# Reading a minibinder interface on a clostridial beta-lactamase-like protein

The target is a beta-lactamase-like protein from Clostridia, possibly a single domain of it.

Target sequence: MKVTALTTVLHEIDNLLIRNIPVTSTVVELDDKMLAIIDTGMYGNPGLLESLEEAGYSPLDFSLVINTHIHPDHVGGNRHFKNARILISRQELAYERDFAARLRESKDPAAGLHSMGRHVRDQEILLARELKKLTEAYPADKLVGDPEQLEFFEDQPLLPKNLSVVSVPGHSIGSRAVILQDKSRAVLVAGDALYHRDLWRKNSAGILHYNADLFMNNARRISRFRGIIIPGHDRAFDNHSRRYLEEDTFYL

Starting minibinder: SINLDELSEEEQQEVYYDFIKTLFLLLKLISEAKDKKKKELYIGLFEMVFNERDNYPELFDNDNYKSYLDLSDEEKKRYFGDVSSDDIYDY

In silico complex, binder last:
């Protein structure tokens, strides 16, 4: 089993606080020549396709896409994988549809956001109004790909040998991690359940998460994983030595 | 993410207005985008930056900072540069 961690820059806008943030996609070449990818980066960023080409892959040769969650920076490339099954959580879609519906039905988008635990000051009401418009015009479920390709973890779809998916809710309601296992070696693709190697040293989960307590519990469980961890927004590392891998490609 | 505990009050104010400026710049980029892929990129970024505010209640869960319209011309130039009020409120 060959594993390649492809890290791309999230965006190239010069004056954003989030510039130069890495986003990691994981390519898996399984023993039967099956190609799988876990997360597909940011929509509209050509970096994933460029990195795939440099690594010798075409999106059309992939039979499986697995998303750890459906935030825009993890599903943005899904549409390029036209021959693949796309595995996501049904809970993730349901949550995003409910969010959009609640925001649409609110007389005051700021009050709607407050009812869902999102803070908006009076002086920021224009931004909340624009968020509502954008959510209506560009719903999250359009980003995940062709409906004919979608399969849901909740339905227990058939998975390749040595690949398993585990629930790690917290960052989002339906967050998943992917475990790649051979006899002696294991890899955990964490997504944003562990988005950086040193997350647990910060003593804070923040409030970006669906549920901060669940996030911290699952981050602590992941931090004890015996093997290689591939974070959502960081390079692959050996969790025993805590060192980043020297190469982006490795074998199980 | 930014560690606010390491910042002075003036530096925290700079971070607050940088968030506001970034959100309005992204709205402008969304409105001007001719390429559908770039438009969708900017929309995703707007949502991510908007949500990142939730990590900084010290900046956003209070009334310590003036709205853009209440800023002096010097403050507008300092925090927003050459972005006009028309570019912020005209769409």
């Amino acid at each position: 089993m060959k594993v390649t961690a492809l890290t791309t820059v999230l965006h190239e806008i010069d004056n954003l606080l989030i510039r130069n943030i890495p986003v990691t996609s994981t390519v898996v070449e399984l023993d039967d020549k099956m190609l799988a990818i876990i997360d597909t980066g940011m929509y509209g960023n050509p970096g994933l396709l460029e990195s795939l080409e440099e690594a010798g892959y075409s999106p059309l040769d992939f039979s499986l896409v697995i998303n750890t969650h459906i935030h825009p920076d993890h599903v943005g490339g899904n549409r390029h994988f036209k021959n693949a099954r796309i595995l996501i959580s049904r809970q993730e879609l349901a949550y995003e549809r409910d969010f959009a519906a609640r925001l649409r039905e609110s007389k005051d988008p700021a009050a709607g956001l407050h009812s869902m635990g999102r803070h908006v000051r009076d002086q920021e009401i224009l931004l909340a109004r624009e968020l509502k418009k954008l959510t209506e015009a560009y719903p999250a479920d359009k980003l995940v790909g062709d409906p004919e390709q979608l399969e849901f973890f909740e339905d227990q779809p058939l998975l390749p040998k040595n690949l398993s998916v585990v629930s790690v809710p917290g960052h989002s309601i339906g967050s998943r991690a992917v475990i790649l296992q051979d006899k002696s070696r294991a890899v955990l693709v964490a997504g944003d359940a562990l988005y950086h190697r040193d997350l647990w040293r910060k003593n804070s989960a923040g409030i970006l998460h669906y549920n901060a307590d669940l996030f911290m519990n699952n981050a602590r469980r992941i931090s004890r994983f015996r093997g290689i961890i591939i974070p959502g927004h960081d390079r692959a590392f050996d969790n025993h030595s805590r060192r980043y891998l020297e190469e982006d490609t490795f074998y199980l | 993410s930014i560690n606010l505990d390491e910042l002075s009050e003036e530096e925290q104010q700079e971070v607050y207005y940088d968030f506001i400026k970034t959100l309005f710049l992204l709205l402008k980029l969304i409105s001007e985008a001719k390429d559908k892929k770039k438009k969708e990129l900017y929309i995703g970024l707007f949502e991510m930056v908007f949500n990142e505010r939730d990590n900084y209640p010290e900046l956003f869960d209070n009334d310590n900072y003036k709205s853009y319209l209440d800023l002096s011309d010097e403050e507008k130039k300092r925090y927003f540069g050459d972005v006009s009020s028309d570019d912020i409120y005209d769409y």

Every structure and every effect on binding described here is a computer prediction, not a measurement.

## The binder's helices and adjoining loops

Q: The starting design is the first reference, the best design so far. What do the binder replacements F19Y in helix 1 and N62D in a loop do together?

A: They are predicted to weaken binding greatly. Binder F19 rests on target L17, and binder N62 hydrogen-bonds to target R121. The candidate has no reliable placement on the target, so neither new side chain can be assessed or blamed alone.

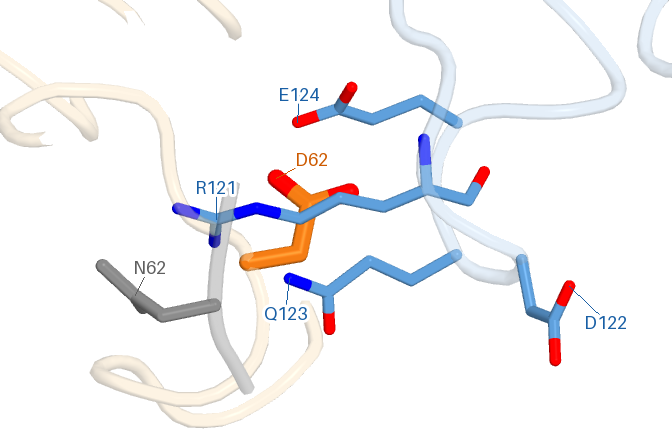
N62D near target R121, D122, Q123 and E124, with the variant overlaid on the earlier pose; in close-ups, old side chains are gray, new ones orange and target residues blue. Here and below, any dashes link polar atoms that lie close in one sampled model; the text goes by what most predictions agree on, which may be fewer bonds.

Q: What about E40D, which shortens an acidic side chain in helix 2?

A: Predicted binding weakens sharply, and the pose becomes uncertain. Binder E40 only grazes target Y43 and R79, so contacts do not explain this. Aspartate's poorer fit to helices may contribute.

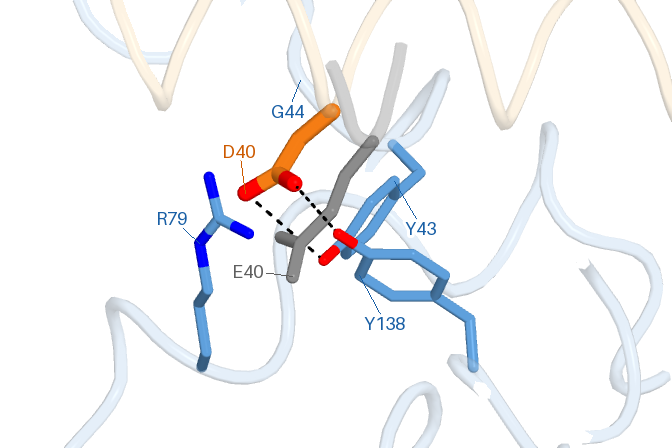
E40D with target Y43, G44, R79 and Y138.

Q: How do K37D and L41Y, one turn apart in helix 2, fare?

A: They are predicted to strengthen binding greatly, and both enter the reference. Binder K37 hardly reaches target G44 and R79, whereas D37 contacts G44 and forms a salt bridge with R79. Binder L41 lies against target M42 and G44; Y41 spreads over L10, E12, M42 and P46 and hydrogen-bonds to E12. Binder Y91 also gains a hydrogen bond to target E130. Complementary charge and a broader, polar-tipped ring plausibly both help, but their shares are unknown.

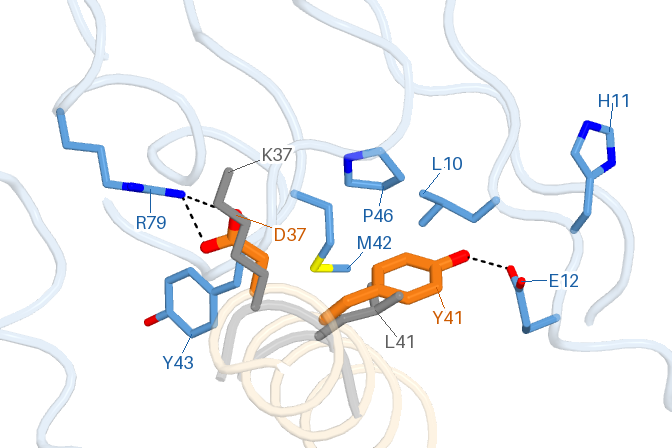
L41Y and K37D with target L10, E12, M42, P46 and R79.

Q: What follows from D37A with F46L, both in helix 2?

A: The pair is predicted to weaken binding severely, and no dependable pose emerges. Alanine cannot keep binder D37's salt bridge to target R79, and leucine offers less surface than binder F46 presents to target L131 and L134. Either loss could be responsible.

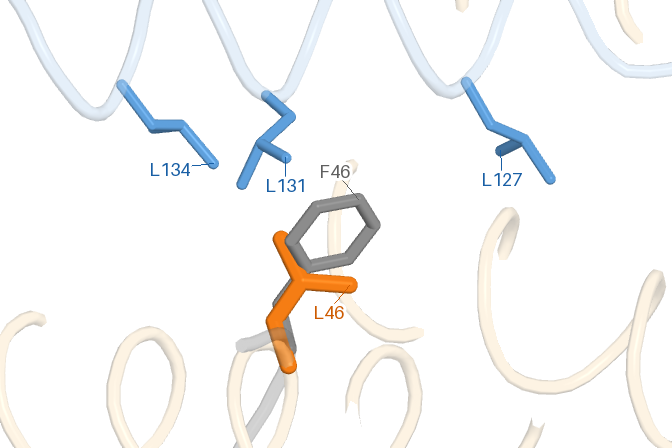
F46L near target L127, L131 and L134, with the variant overlaid on the earlier pose.

Q: How does Y41D in helix 2 combine with Y91R at the binder's C-terminus?

A: Binding is predicted to weaken greatly. Binder Y41 engages the patch around target E12, while binder Y91 hydrogen-bonds to target E130 and lies against K133 and L134. The candidate docks differently, and neither new residue holds a contact. An aspartate facing E12 may be repelled, though this pair cannot establish that.

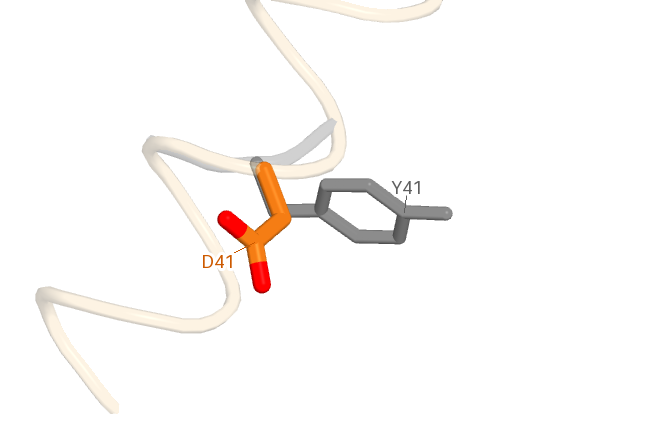
Y41D, with the old binder overlaid on the new pose and no target residue close enough to draw.

## The end of helix 2 and the binder's tail

Q: What does removing a hydroxyl with the loop replacement Y56F do?

A: It is predicted to weaken binding. Either ring at binder position 56 touches target L17. Farther away, binder D37 loses target G44, and binder Y41 trades target P46 for G44 and N45. These shifts offer no clear explanation.

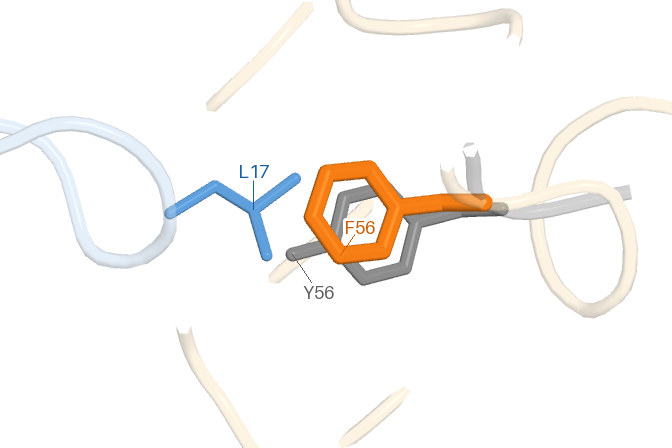
Y56F with target L17.

Q: And Y56M together with Y91F?

A: Predicted binding is essentially unchanged, and the reference stays. Binder M56 lets go of target L17. Binder F91 gives up the tyrosine's contacts with target E130, K133 and L134 and settles on L126. Those original contacts seem dispensable here, or the new packing compensates.

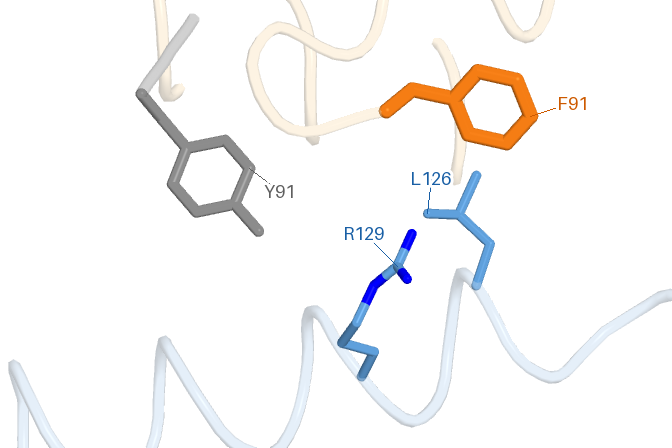
Y91F with target L126 and R129, the old binder overlaid on the new pose.

Q: What happens with N51D and N55L toward the end of helix 2?

A: A large weakening of binding is predicted. Binder N51 hydrogen-bonds to target R118, and binder N55 to the backbone of target G206, I207 and L208. Neither replacement keeps a stable contact, the pose shifts, and binder Y16 loses its links to target R121 and Q123. Leucine's side chain cannot hydrogen-bond, a plausible cause, although N51D may contribute.

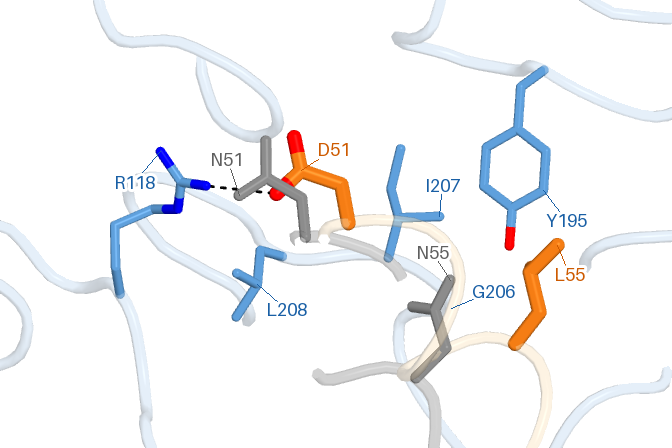
N55L and N51D with target R118, Y195, G206, I207 and L208.

Q: How does S85Y in the binder's tail compare?

A: It is predicted to strengthen binding and joins the reference. Binder S85 scarcely reaches target L126; Y85 lies against L126 and E130 and hydrogen-bonds to E130. Tyrosine probably suits this spot by offering a ring to the leucine and a hydroxyl to the glutamate. Elsewhere, binder D61 gains a salt bridge to target R121 as binder Y16 leaves it.

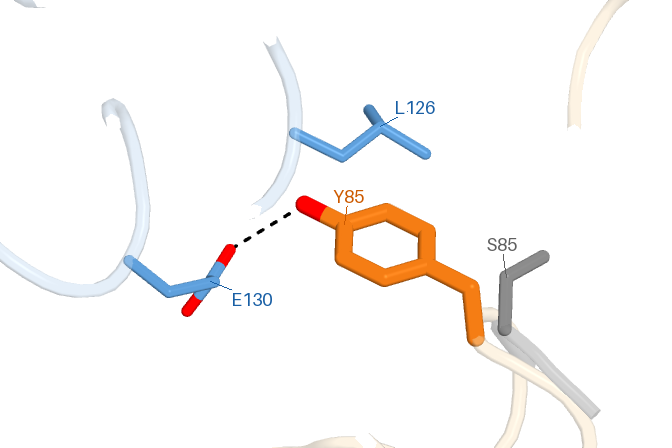
S85Y with target L126 and E130.

## The target-facing side of helix 2

Q: What does adding a hydroxyl with F50Y do?

A: The candidate is predicted to weaken binding. Both rings at binder position 50 rest on target L127 and L131. The hydroxyl finds no hydrogen-bond partner on the target, which may carry a cost in this setting.

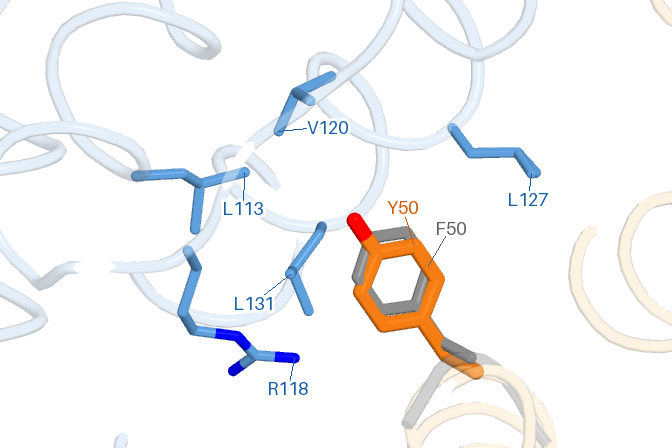
F50Y with target L113, R118, V120, L127 and L131.

Q: What if F50Y comes with Y56F?

A: Binding is predicted to stay about level, so the reference stands. Binder Y50 now also reaches target L113, and binder I20 gains target E124 and L127. Binder F56 slips off target L17, and binder R53 loses its salt bridge to target E124. Each replacement alone is unfavorable in the predictions, Y56F against an earlier reference, so their effects appear to depend on context.

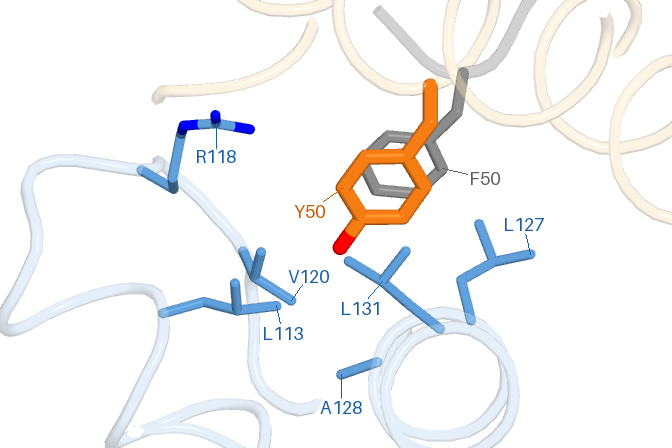
F50Y with target L113, R118, V120, L127, A128 and L131.

Q: How does K39Y, early in helix 2, fare?

A: It is predicted to weaken binding. Binder Y39 touches target Y138 just as the lysine does, so the ring adds no partner. Contacts reshuffle elsewhere, with binder Y41 losing target G44 and N45 and binder Y16 regaining target R121, but no single cause stands out.

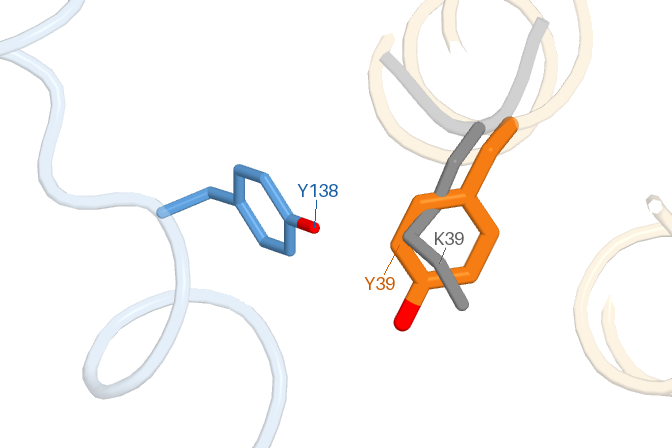
K39Y with target Y138.

## Helix and loop contacts across the interface

Q: What comes of T22Y in helix 1 with V49M in helix 2?

A: Together they are predicted to weaken binding greatly. Binder T22 hydrogen-bonds to target N15, and binder V49 nestles against target I13 and I18. The candidate adopts another pose, where neither replacement has a lasting contact. One or both may be too bulky for this target loop.

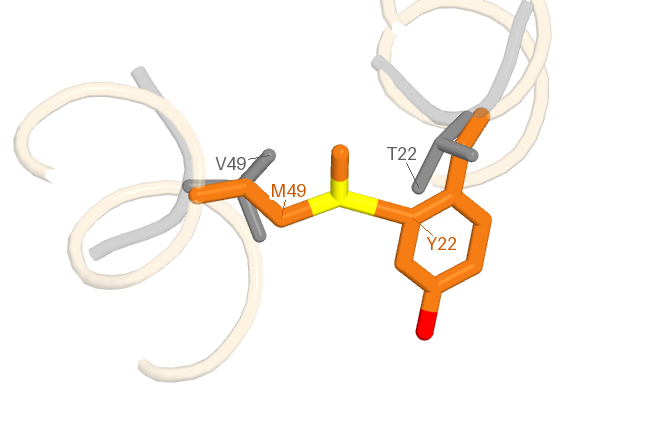
T22Y and V49M, with the old binder overlaid on the new pose and no target residue close enough to draw.

Q: What does N62E do in the loop after helix 2?

A: Predicted binding weakens steeply. Binder N62 now hydrogen-bonds through its backbone to target Q123, whereas E62 holds no contact, and binder Y41 loses its bond to target E12. Since the lost local bond uses the backbone, the effect may work through loop shape. Both candidates with an acid here fare poorly, so repulsion from target D122 and E124 is also possible.

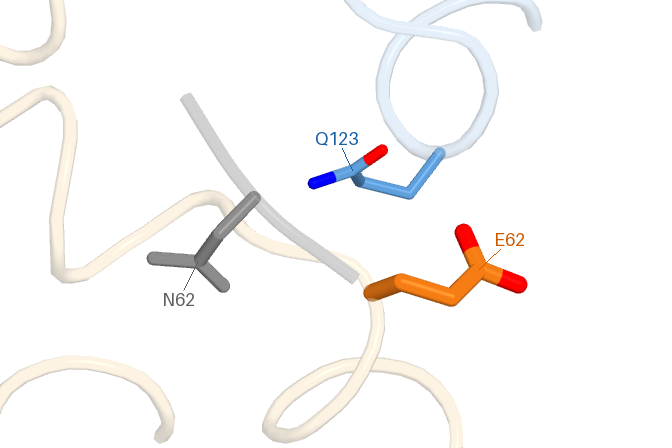
N62E with target Q123, the old binder overlaid on the new pose.

Q: What about R53Y in helix 2?

A: It is predicted to weaken binding markedly. Both residues hydrogen-bond to the backbone of target H119, but only binder R53 forms a salt bridge with target E124. Binder Y41 also loses its bond to target E12. The salt bridge may be only part of the story, since the F50Y and Y56F pair loses it without a net penalty.

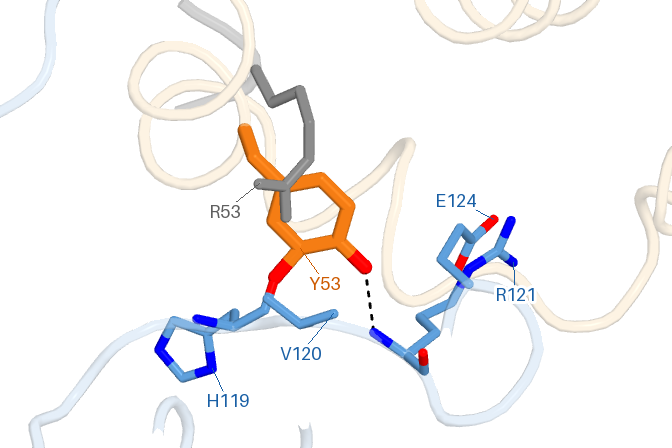
R53Y with target H119, V120, R121 and E124.

Q: How do F46M in helix 2 and Y91F in the tail fare?

A: A large weakening of binding is predicted. Binder F46 spans target L127, L131 and L134, while M46 misses L127. Binder F91 loses the tyrosine's hydrogen bonds and only brushes target E130 and K133. Y91F is tolerated alongside Y56M, which casts suspicion on F46M without isolating it.

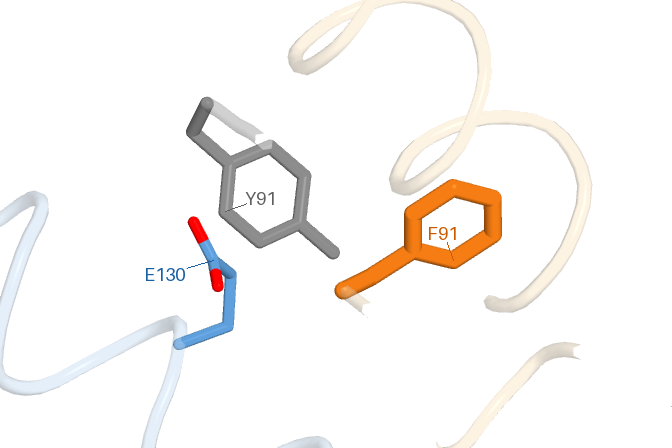
Y91F with target E130, the old binder overlaid on the new pose.

Q: What does M48K do in the middle of helix 2?

A: This replacement is predicted to weaken binding. Binder M48 sits among target L10, I21, M42 and D73; K48 has no persistent contact, and the pose changes. The site is mostly hydrophobic and probably resists a charge, despite D73.

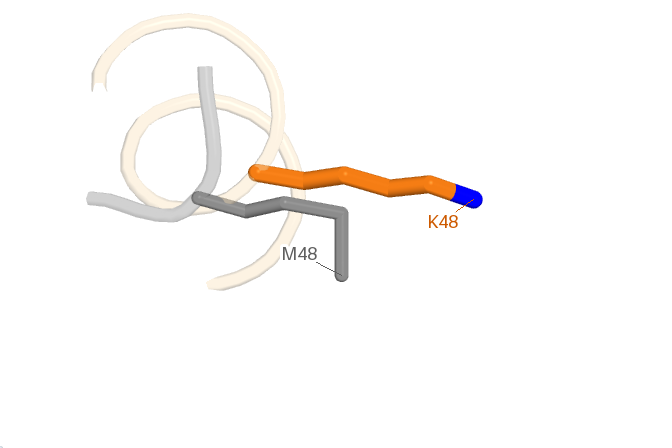
M48K, with the old binder overlaid on the new pose and no target residue close enough to draw.

## What this target wants

The best design carries K37D, L41Y and S85Y. It is predicted to bind far more strongly than the start, with a confidently modelled interface.

Final sequence: SINLDELSEEEQQEVYYDFIKTLFLLLKLISEAKDKDKKEYYIGLFEMVFNERDNYPELFDNDNYKSYLDLSDEEKKRYFGDVSYDDIYDY

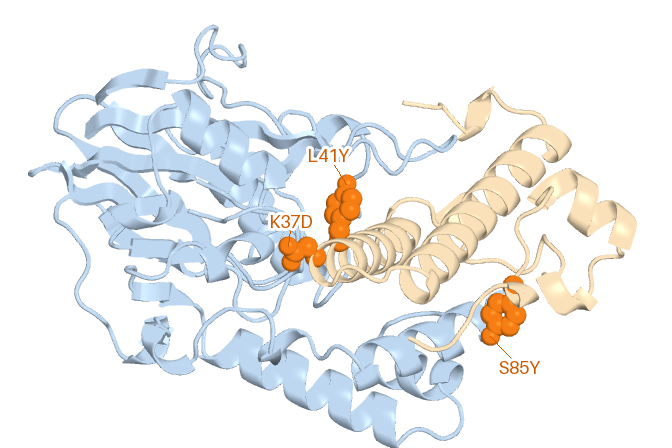
The final complex, with the target pale blue, the binder pale orange and side chains that differ from the start as orange spheres.

The predictions favor a hydrophobic center on binder helix 2: phenylalanines at 46 and 50 against the patch formed by target L127, L131 and L134, methionine at 48 among target L10, I21 and M42, and a compact valine at 49 beside target I13 and I18.

Around it, they favor matched polar partners: binder D37 for target R79, binder R53 for target E124 and H119, and binder N51 and N55 for target R118 and the backbone around I207. Tyrosine suits binder positions 41 and 85, where the ring finds a surface and the hydroxyl can reach target E12 or E130. Evidence for positions 37, 41, 46, 49, 51 and 55 comes only from paired replacements.

The predictions disfavor an acid at binder position 62, lysine at 48, aspartate at 40, tyrosine at 39 or 53, and F50Y or Y56F alone. They also caution against giving up the ring at 46 or adding bulk at 22 and 49 together.